Scientist: An arginine juts from a loop beside a largely nonpolar patch on our target, a HIT family protein from Sulfobacillus. What does a nanobody need to fit there?

The target sequence is MGSVFSQIVNGELPSFRIQENERFLAFLDIRPVRPGHTLIVPKEEVDHFFDLDEELLQEILIFAKPVSQALKKVTGCERVAAVVAGFDVPHAHLHLIPAFSMSDLDLRQGNSTNPDALRDMAGKIRQAL

The starting nanobody is QVQLAESGGGLVQPGGSLRLSCSASGGIDDILRVGWYRQAPGKQRELVASIGMIADASTNYADSVKGRFTISRDNVEKRVYLEMNNLKPEDTAVYYCNAIKWGGEYWGQGTQVTVSS

Backbone model:
């Protein structure tokens, strides 16, 4: 059985999807630190982010760029923070956090939120792509 | 932690119907998917049906129950139902509720369903 993120990529588990190509999927974090907190995952299951092939490492930031621009547009954040940690799910992922201060970079501050709010946020981000 | 409770099992004649219910309490807002599994004596636990909880309510059914069983959800109460119609002796098993979150799976204690004349 693949990771929870592989199951999301394959459609076996639900997600609030934003953007997708052959190699990557962007979807909302369901315990956001700030509204719009997004995860980008490679479809290839690799545990540690820096064990990704060099091509994937290059492409993930290129994939992230329009998502980041949409996030800033929708949320009005001071900047979109990019964070790599990887302690909770053994599948490489990049956090994009619409940040207003340094305290917004603490992943432990995330809380579960209303699924309707996540659906609405994902819709707004998709429209701003 | 999520706590799952099944109800609705029992003894029924072939061709009869039962409705199982799974209720969830605790940290329930981030449950991704709920499923019903069953385990007959001497057999492996197998998926019966599942339904998405937070996005679209997509459903999945084992081939052996398609057209006879229906899974549904109440998102307000975080309850999931399995309506079982046209029951057959081969449906006899302990039925378990399963919930999936990003951090792992949770299981109920099971409810017995017995289909016998």
């Amino acid at each position: 059985m693949g990771s929870v993120f592989s199951q999301i990529v394959n459609g076996e588990l639900p997600s609030f999807r934003i953007q997708e190509n052959e190699r990557f999927l962007a979807f909302l974090d369901i315990r956001p630190v700030r509204p719009g907190h997004t995860l980008i995952v490679p479809k290839e299951e690799v545990d540690h982010f820096f064990d990704l092939d060099e091509e994937l490492l290059q492409e993930i930031l290129i994939f992230a760029k329009p998502v980041s621009q949409a996030l800033k547009k929708v949320t009005g954040c001071e900047r979109v923070a990019a964070v790599v940690a990887g302690f909770d799910v053994p599948h490489a992922h990049l956090h994009l956090i619409p940040a207003f201060s340094m305290s917004d970079l603490d992943l432990r501050q995330g809380n579960s939120t209303n699924p309707d709010a996540l659906r609405d946020m994902a819709g707004k981000i998709r429209q701003a792509l | 932690q999520v706590q799952l409770a099944e109800s609705g099992g029992g003894l029924v004649q072939p061709g009869g119907s039962l409705r199982l219910s799974c209720s969830a309490s605790g940290g329930i807002d981030d449950i991704l998917r709920v499923g019903w599994y069953r385990q007959a004596p001497g057999k492996q636990r197998e998926l019966v049906a599942s339904i998405g909880m937070i996005a679209d309510a997509s459903t999945n059914y084992a081939d052996s129950v398609k057209g006879r069983f229906t899974i549904s959800r109440d998102n307000v109460e975080k309850r999931v139902y399995l309506e079982m119609n046209n029951l057959k002796p081969e449906d006899t098993a302990v039925y378990y509720c399963n919930a999936i979150k990003w951090g792992g799976e949770y299981w109920g204690q099971g409810t017995q369903v017995t289909v016998s004349s």

Colleague: All structures and effects here are computed, with outcomes resting on how a prediction model rates the interface, so nothing is measured. Numbering runs sequentially along each chain. That arginine is target Arg31, paired with binder Asp30.

Scientist: Take Leu32 to Tyr with Arg33 to Ser, in the binder's CDR1. Both original residues touch target Leu13, and Leu32 also meets Pro14.

Colleague: The variant scores below the starting design. The model cannot place it reliably, so neither swap can be singled out.

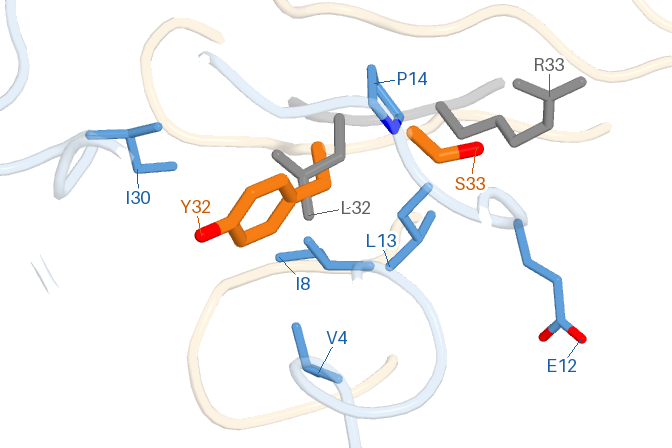
Leu32 to Tyr and Arg33 to Ser near target Leu13 and Pro14, with old side chains gray, new ones orange and target residues blue. These views use one predicted model apiece and draw its polar contacts as dashes; the description keeps to bonds found in a majority of the models.

Scientist: What about Asp30 to Ala with Ala55 to Thr? Asp30 makes that salt bridge, and Ala55 in CDR2 rests on target Phe16.

Colleague: The pair is predicted to impair binding, again with an uncertain pose. Alanine cannot form the salt bridge, and threonine might crowd Phe16; either could be responsible.

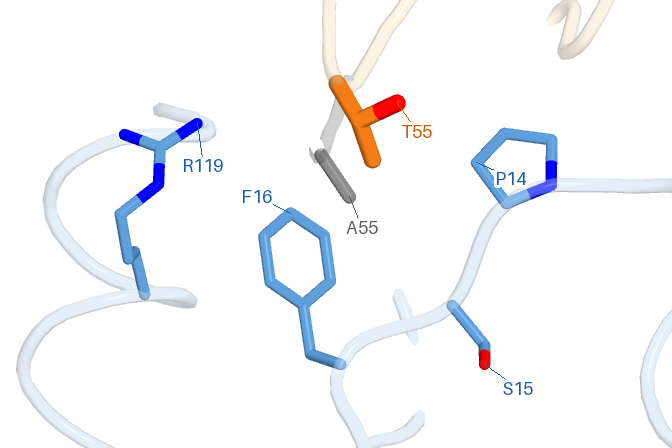
Ala55 to Thr beside target Pro14, Ser15, Phe16 and Arg119.

Scientist: And Val34 to Met, at a CDR1 position with no stable target contact?

Colleague: It scores about level with the start, which we keep. Methionine makes no lasting contact either, though binder Ile54 picks up target Ile30.

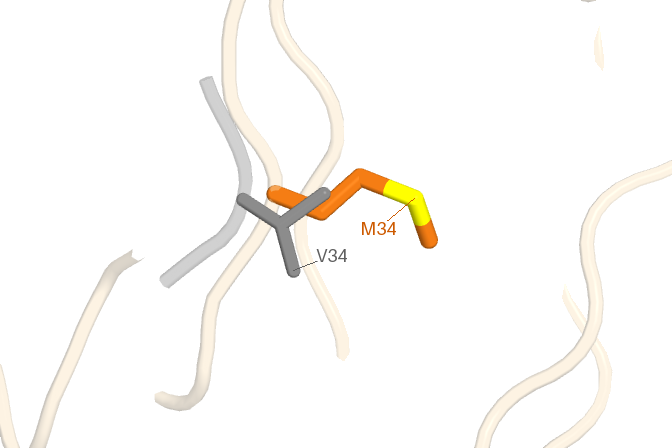
Val34 to Met, with no target residue close enough to draw.

Scientist: Gly52 in CDR2 only grazes target Pro14. What does Gly52 to Asn do?

Colleague: It is predicted to improve binding greatly, and becomes the current lead. Asparagine lies against the proline ring, probably filling space that glycine leaves empty.

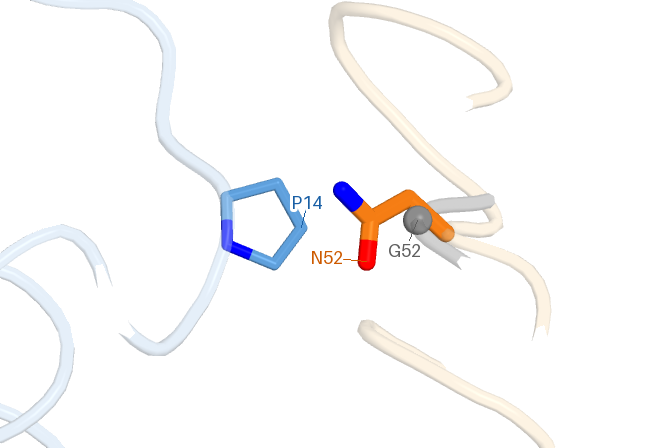
Gly52 to Asn next to target Pro14.

Scientist: Suppose we pair Asn52 to Gly with Trp102 to Tyr. Asn52 has that proline contact, and Trp102 in CDR3 nestles among target Val4, Phe5, Phe27, Asp29, Ile30 and Leu39.

Colleague: That is expected to reduce affinity. Tyrosine loses target Val4 and Phe27, but reaches Val89 and hydrogen bonds to the backbone of Leu28 and Ile30. Glycine hardly meets Pro14, and since it undoes a large gain, it could explain the drop alone.

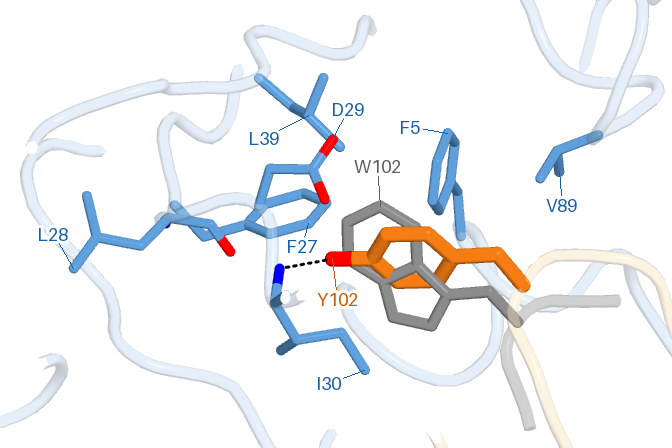
Trp102 to Tyr among target Phe5, Phe27, Leu28, Ile30, Leu39 and Val89.

Scientist: How about Leu32 to Phe with Asn52 to Asp? Both currently touch target Pro14, and Leu32 also touches Leu13.

Colleague: This scores far below the current lead. Phenylalanine leaves Pro14 and spreads over target Val4, Ile8, Leu13 and Ile30, while binder Ala55 loses Phe16. Aspartate still meets Pro14. The bulkier ring may shift the fit, or a charge may sit poorly against proline.

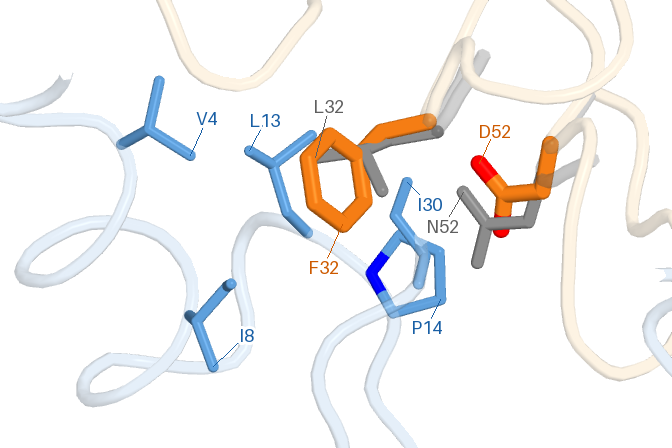
Leu32 to Phe and Asn52 to Asp, with target Val4, Ile8, Leu13, Pro14 and Ile30.

Scientist: What happens to Val34 to Met with Asn52 present? The valine still has no stable target contact.

Colleague: Now it is predicted to improve binding, so Met34 joins the lead. It stays off the target, but binder Asp30 gains packing against target Ile30 and Arg31, while binder Leu32 and Arg33 each lose a contact. I would infer an indirect effect on CDR1 that depends on the surrounding sequence.

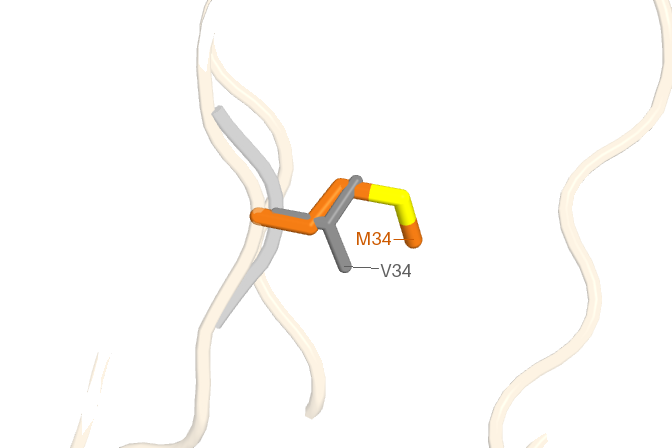
Val34 to Met, shown without target residues because none is near enough.

Scientist: Next, Ala57 to Asp with Ser58 to Lys. Neither CDR2 residue has a consistent target contact.

Colleague: Together they score above the current lead, and both carry forward. The new side chains make no consistent contact either, so the contacts leave this gain unexplained.

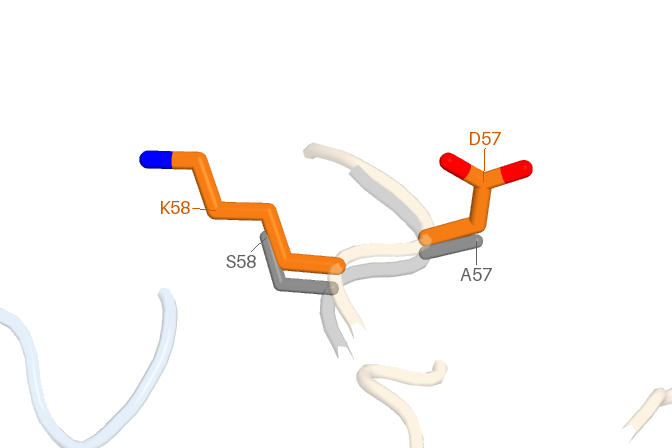
Ala57 to Asp and Ser58 to Lys, with no target residue within drawing range.

Scientist: And Leu32 to Thr alone, where leucine lies against target Leu13 and Pro14?

Colleague: Affinity is expected to be sharply reduced, and no dependable pose emerges. Threonine is shorter and more polar, so it probably covers that nonpolar surface poorly.

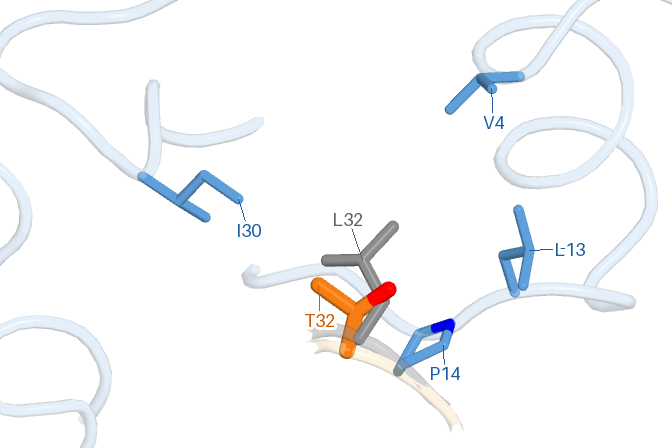
Leu32 to Thr, laid onto the earlier design's pose, near target Val4, Leu13, Pro14 and Ile30.

Scientist: Consider binder Asp29 to Arg with Trp102 to Tyr. The aspartate just brushes target Ser112, and the tryptophan occupies the pocket around target Phe5 and Leu39.

Colleague: Predicted binding is essentially unchanged, so the lead stands. Arginine rests on target Thr113. Tyrosine keeps target Phe5, Ile30 and Leu39 and again makes those backbone hydrogen bonds. These may compensate for its smaller ring, or the arginine may mask a loss.

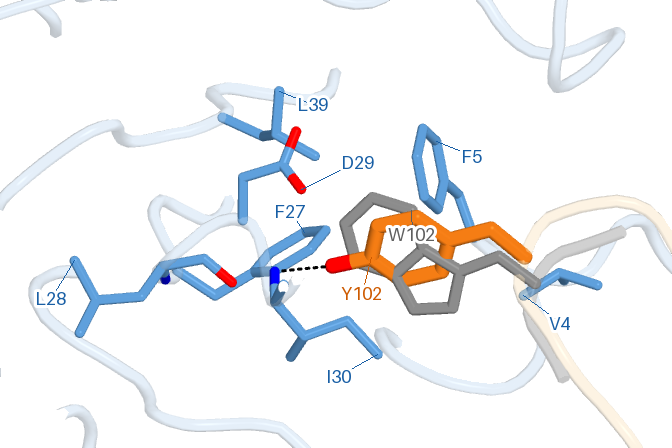
Trp102 to Tyr with target Val4, Phe5, Phe27, Leu28, Ile30 and Leu39.

Scientist: What of binder Asp29 to Leu with Gly103 to Ser? Asp29 has only that faint contact, and Gly103 in CDR3 has nothing stable.

Colleague: The variant is expected to enhance affinity and becomes the current lead. Leucine settles against target Ser112 and Thr113, binder Asp30 reaches Ser112, and binder Arg33 hydrogen bonds to the backbone of target Glu12. Leucine's added packing is a plausible cause, though Ser103 could help without touching the target.

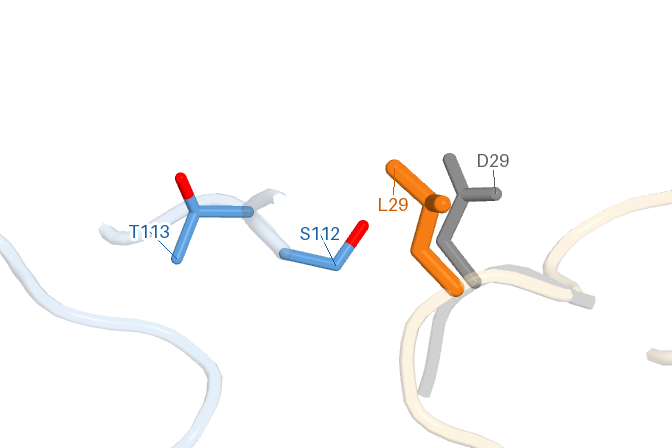
Asp29 to Leu beside target Ser112 and Thr113.

Scientist: Arg33 now has that hydrogen bond and leans on target Leu13. How does Arg33 to Phe fare?

Colleague: It scores far below the lead, and its placement is uncertain. A phenyl ring cannot donate that hydrogen bond, and may fit less readily than a flexible chain.

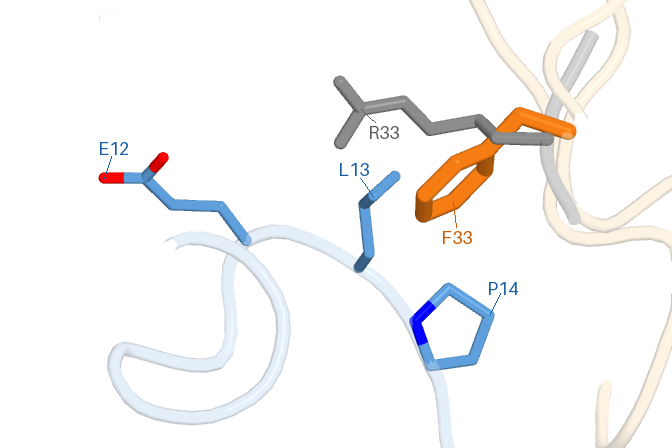
Arg33 to Phe near target Glu12, Leu13 and Pro14.

Scientist: And Leu29 to Ile with Arg33 to Asp? Leu29 covers target Ser112 and Thr113, while Arg33 engages Glu12 and Leu13.

Colleague: These are predicted to impair binding. Isoleucine keeps only Ser112, and aspartate keeps Leu13 without the hydrogen bond. Binder Lys58 gains one to the backbone of target Gly11, apparently too little to offset the losses. Either swap could be at fault.

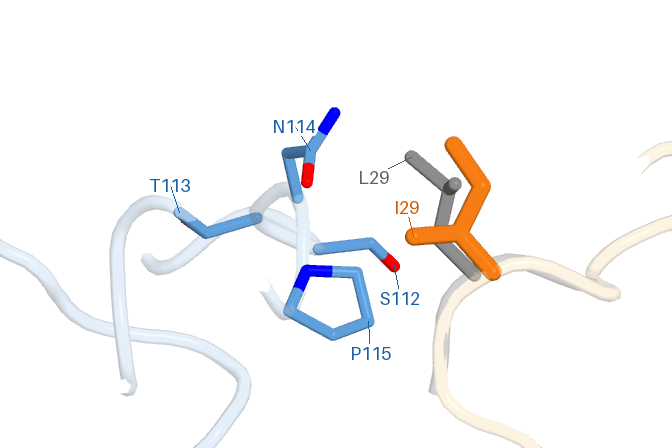
Leu29 to Ile alongside target Ser112, Thr113, Asn114 and Pro115.

Scientist: In CDR2, Ile54 sits among target Pro14, Phe16 and Pro115. What about Ile54 to His?

Colleague: A large reduction in affinity is expected. Histidine retains Phe16 and Pro115 but trades Pro14 for target Ile30. A flat, polar ring likely suits this nonpolar hollow less well than a branched hydrocarbon.

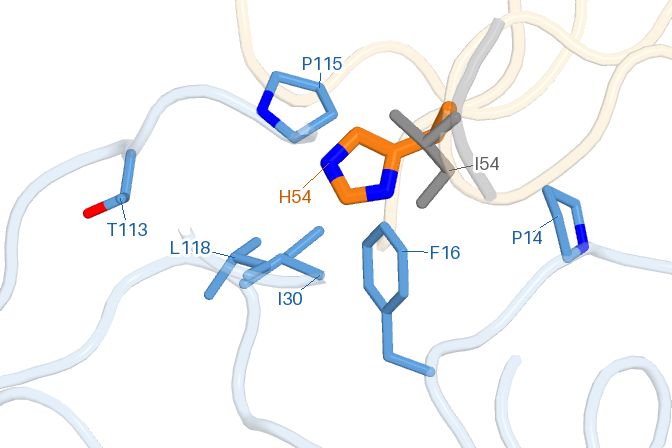
Ile54 to His among target Pro14, Phe16, Ile30 and Pro115.

Scientist: Take Asp30 to His with Leu32 to Ser. Asp30 pairs with target Arg31 and touches Ile30 and Ser112, and Leu32 spans Leu13 and Pro14.

Colleague: Binding is predicted to be severely impaired. Histidine keeps the packing and hydrogen bonds to the backbone of target Ile30, but the salt bridge is gone. Serine touches only Pro14, and binder Ile54 loses Pro115. Serine may be too small and polar, as threonine seems to be, though the lost charge could matter too.

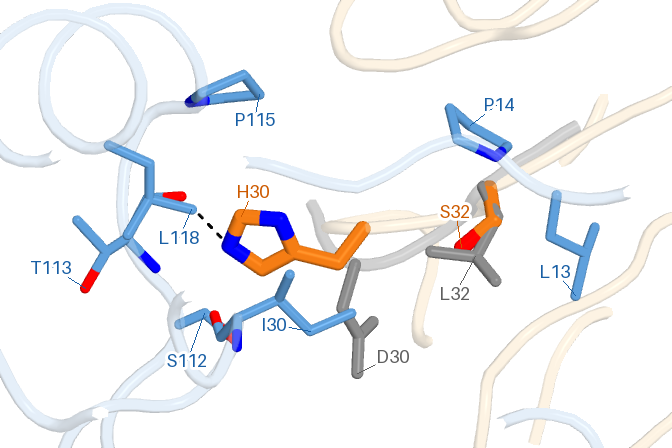
Asp30 to His and Leu32 to Ser, with target Leu13, Pro14, Ile30 and Ser112.

Scientist: And Asn52 to Gly with Trp102 to Ile? Asn52 lies on target Pro14, and Trp102 fills its pocket, now including target Ile8.

Colleague: That scores below the current lead. Isoleucine reaches only target Val4 and Phe5, and glycine again just skims Pro14. A half-empty pocket probably hurts, but the glycine prevents us from isolating its cost.

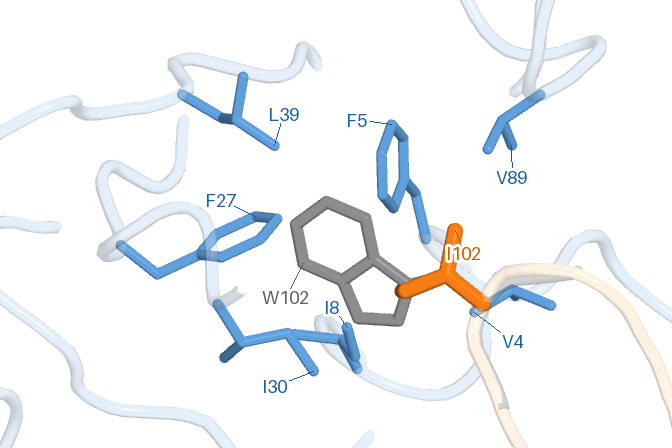
Trp102 to Ile with target Val4, Phe5, Ile8, Phe27, Ile30 and Leu39.

Scientist: Which design comes out best overall?

Colleague: The lead carrying Leu29, Met34, Asn52, Asp57, Lys58 and Ser103. It scores far above the start, with a confidently predicted interface.

Its sequence is QVQLAESGGGLVQPGGSLRLSCSASGGILDILRMGWYRQAPGKQRELVASINMIADDKTNYADSVKGRFTISRDNVEKRVYLEMNNLKPEDTAVYYCNAIKWSGEYWGQGTQVTVSS

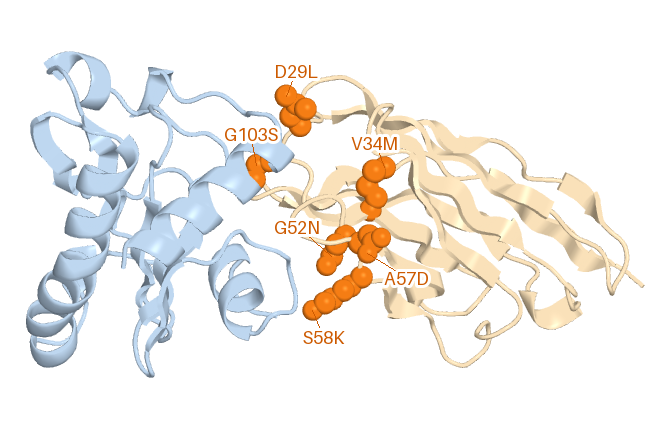
The final complex, with the target pale blue, the binder pale orange and side chains that differ from the start as orange spheres.

Scientist: So what does this target want from a binder?

Colleague: The predictions favor close nonpolar cover of the target loop from Leu13 to Phe16, supplied by binder Leu32, Ile54, Ala55 and Ile100, with neutral Asn52 against Pro14. They favor a large aromatic at binder position 102 for the pocket around target Phe5 and Leu39: tryptophan, or possibly tyrosine. Binder Arg33 offers a hydrogen bond to the target backbone, and Asp30 a charge partner for Arg31, though Asp30 is never changed alone. Binder Leu29 adds packing on target Ser112 and Thr113, and Met34 and the Asp57 and Lys58 pair seem to help indirectly.

The clearest things to avoid in the binder are threonine at 32, phenylalanine at 33, glycine at 52 and histidine at 54. Serine or an aromatic at 32, aspartate at 33 or 52, and isoleucine at 102 also look unfavorable, but that evidence comes only from paired swaps.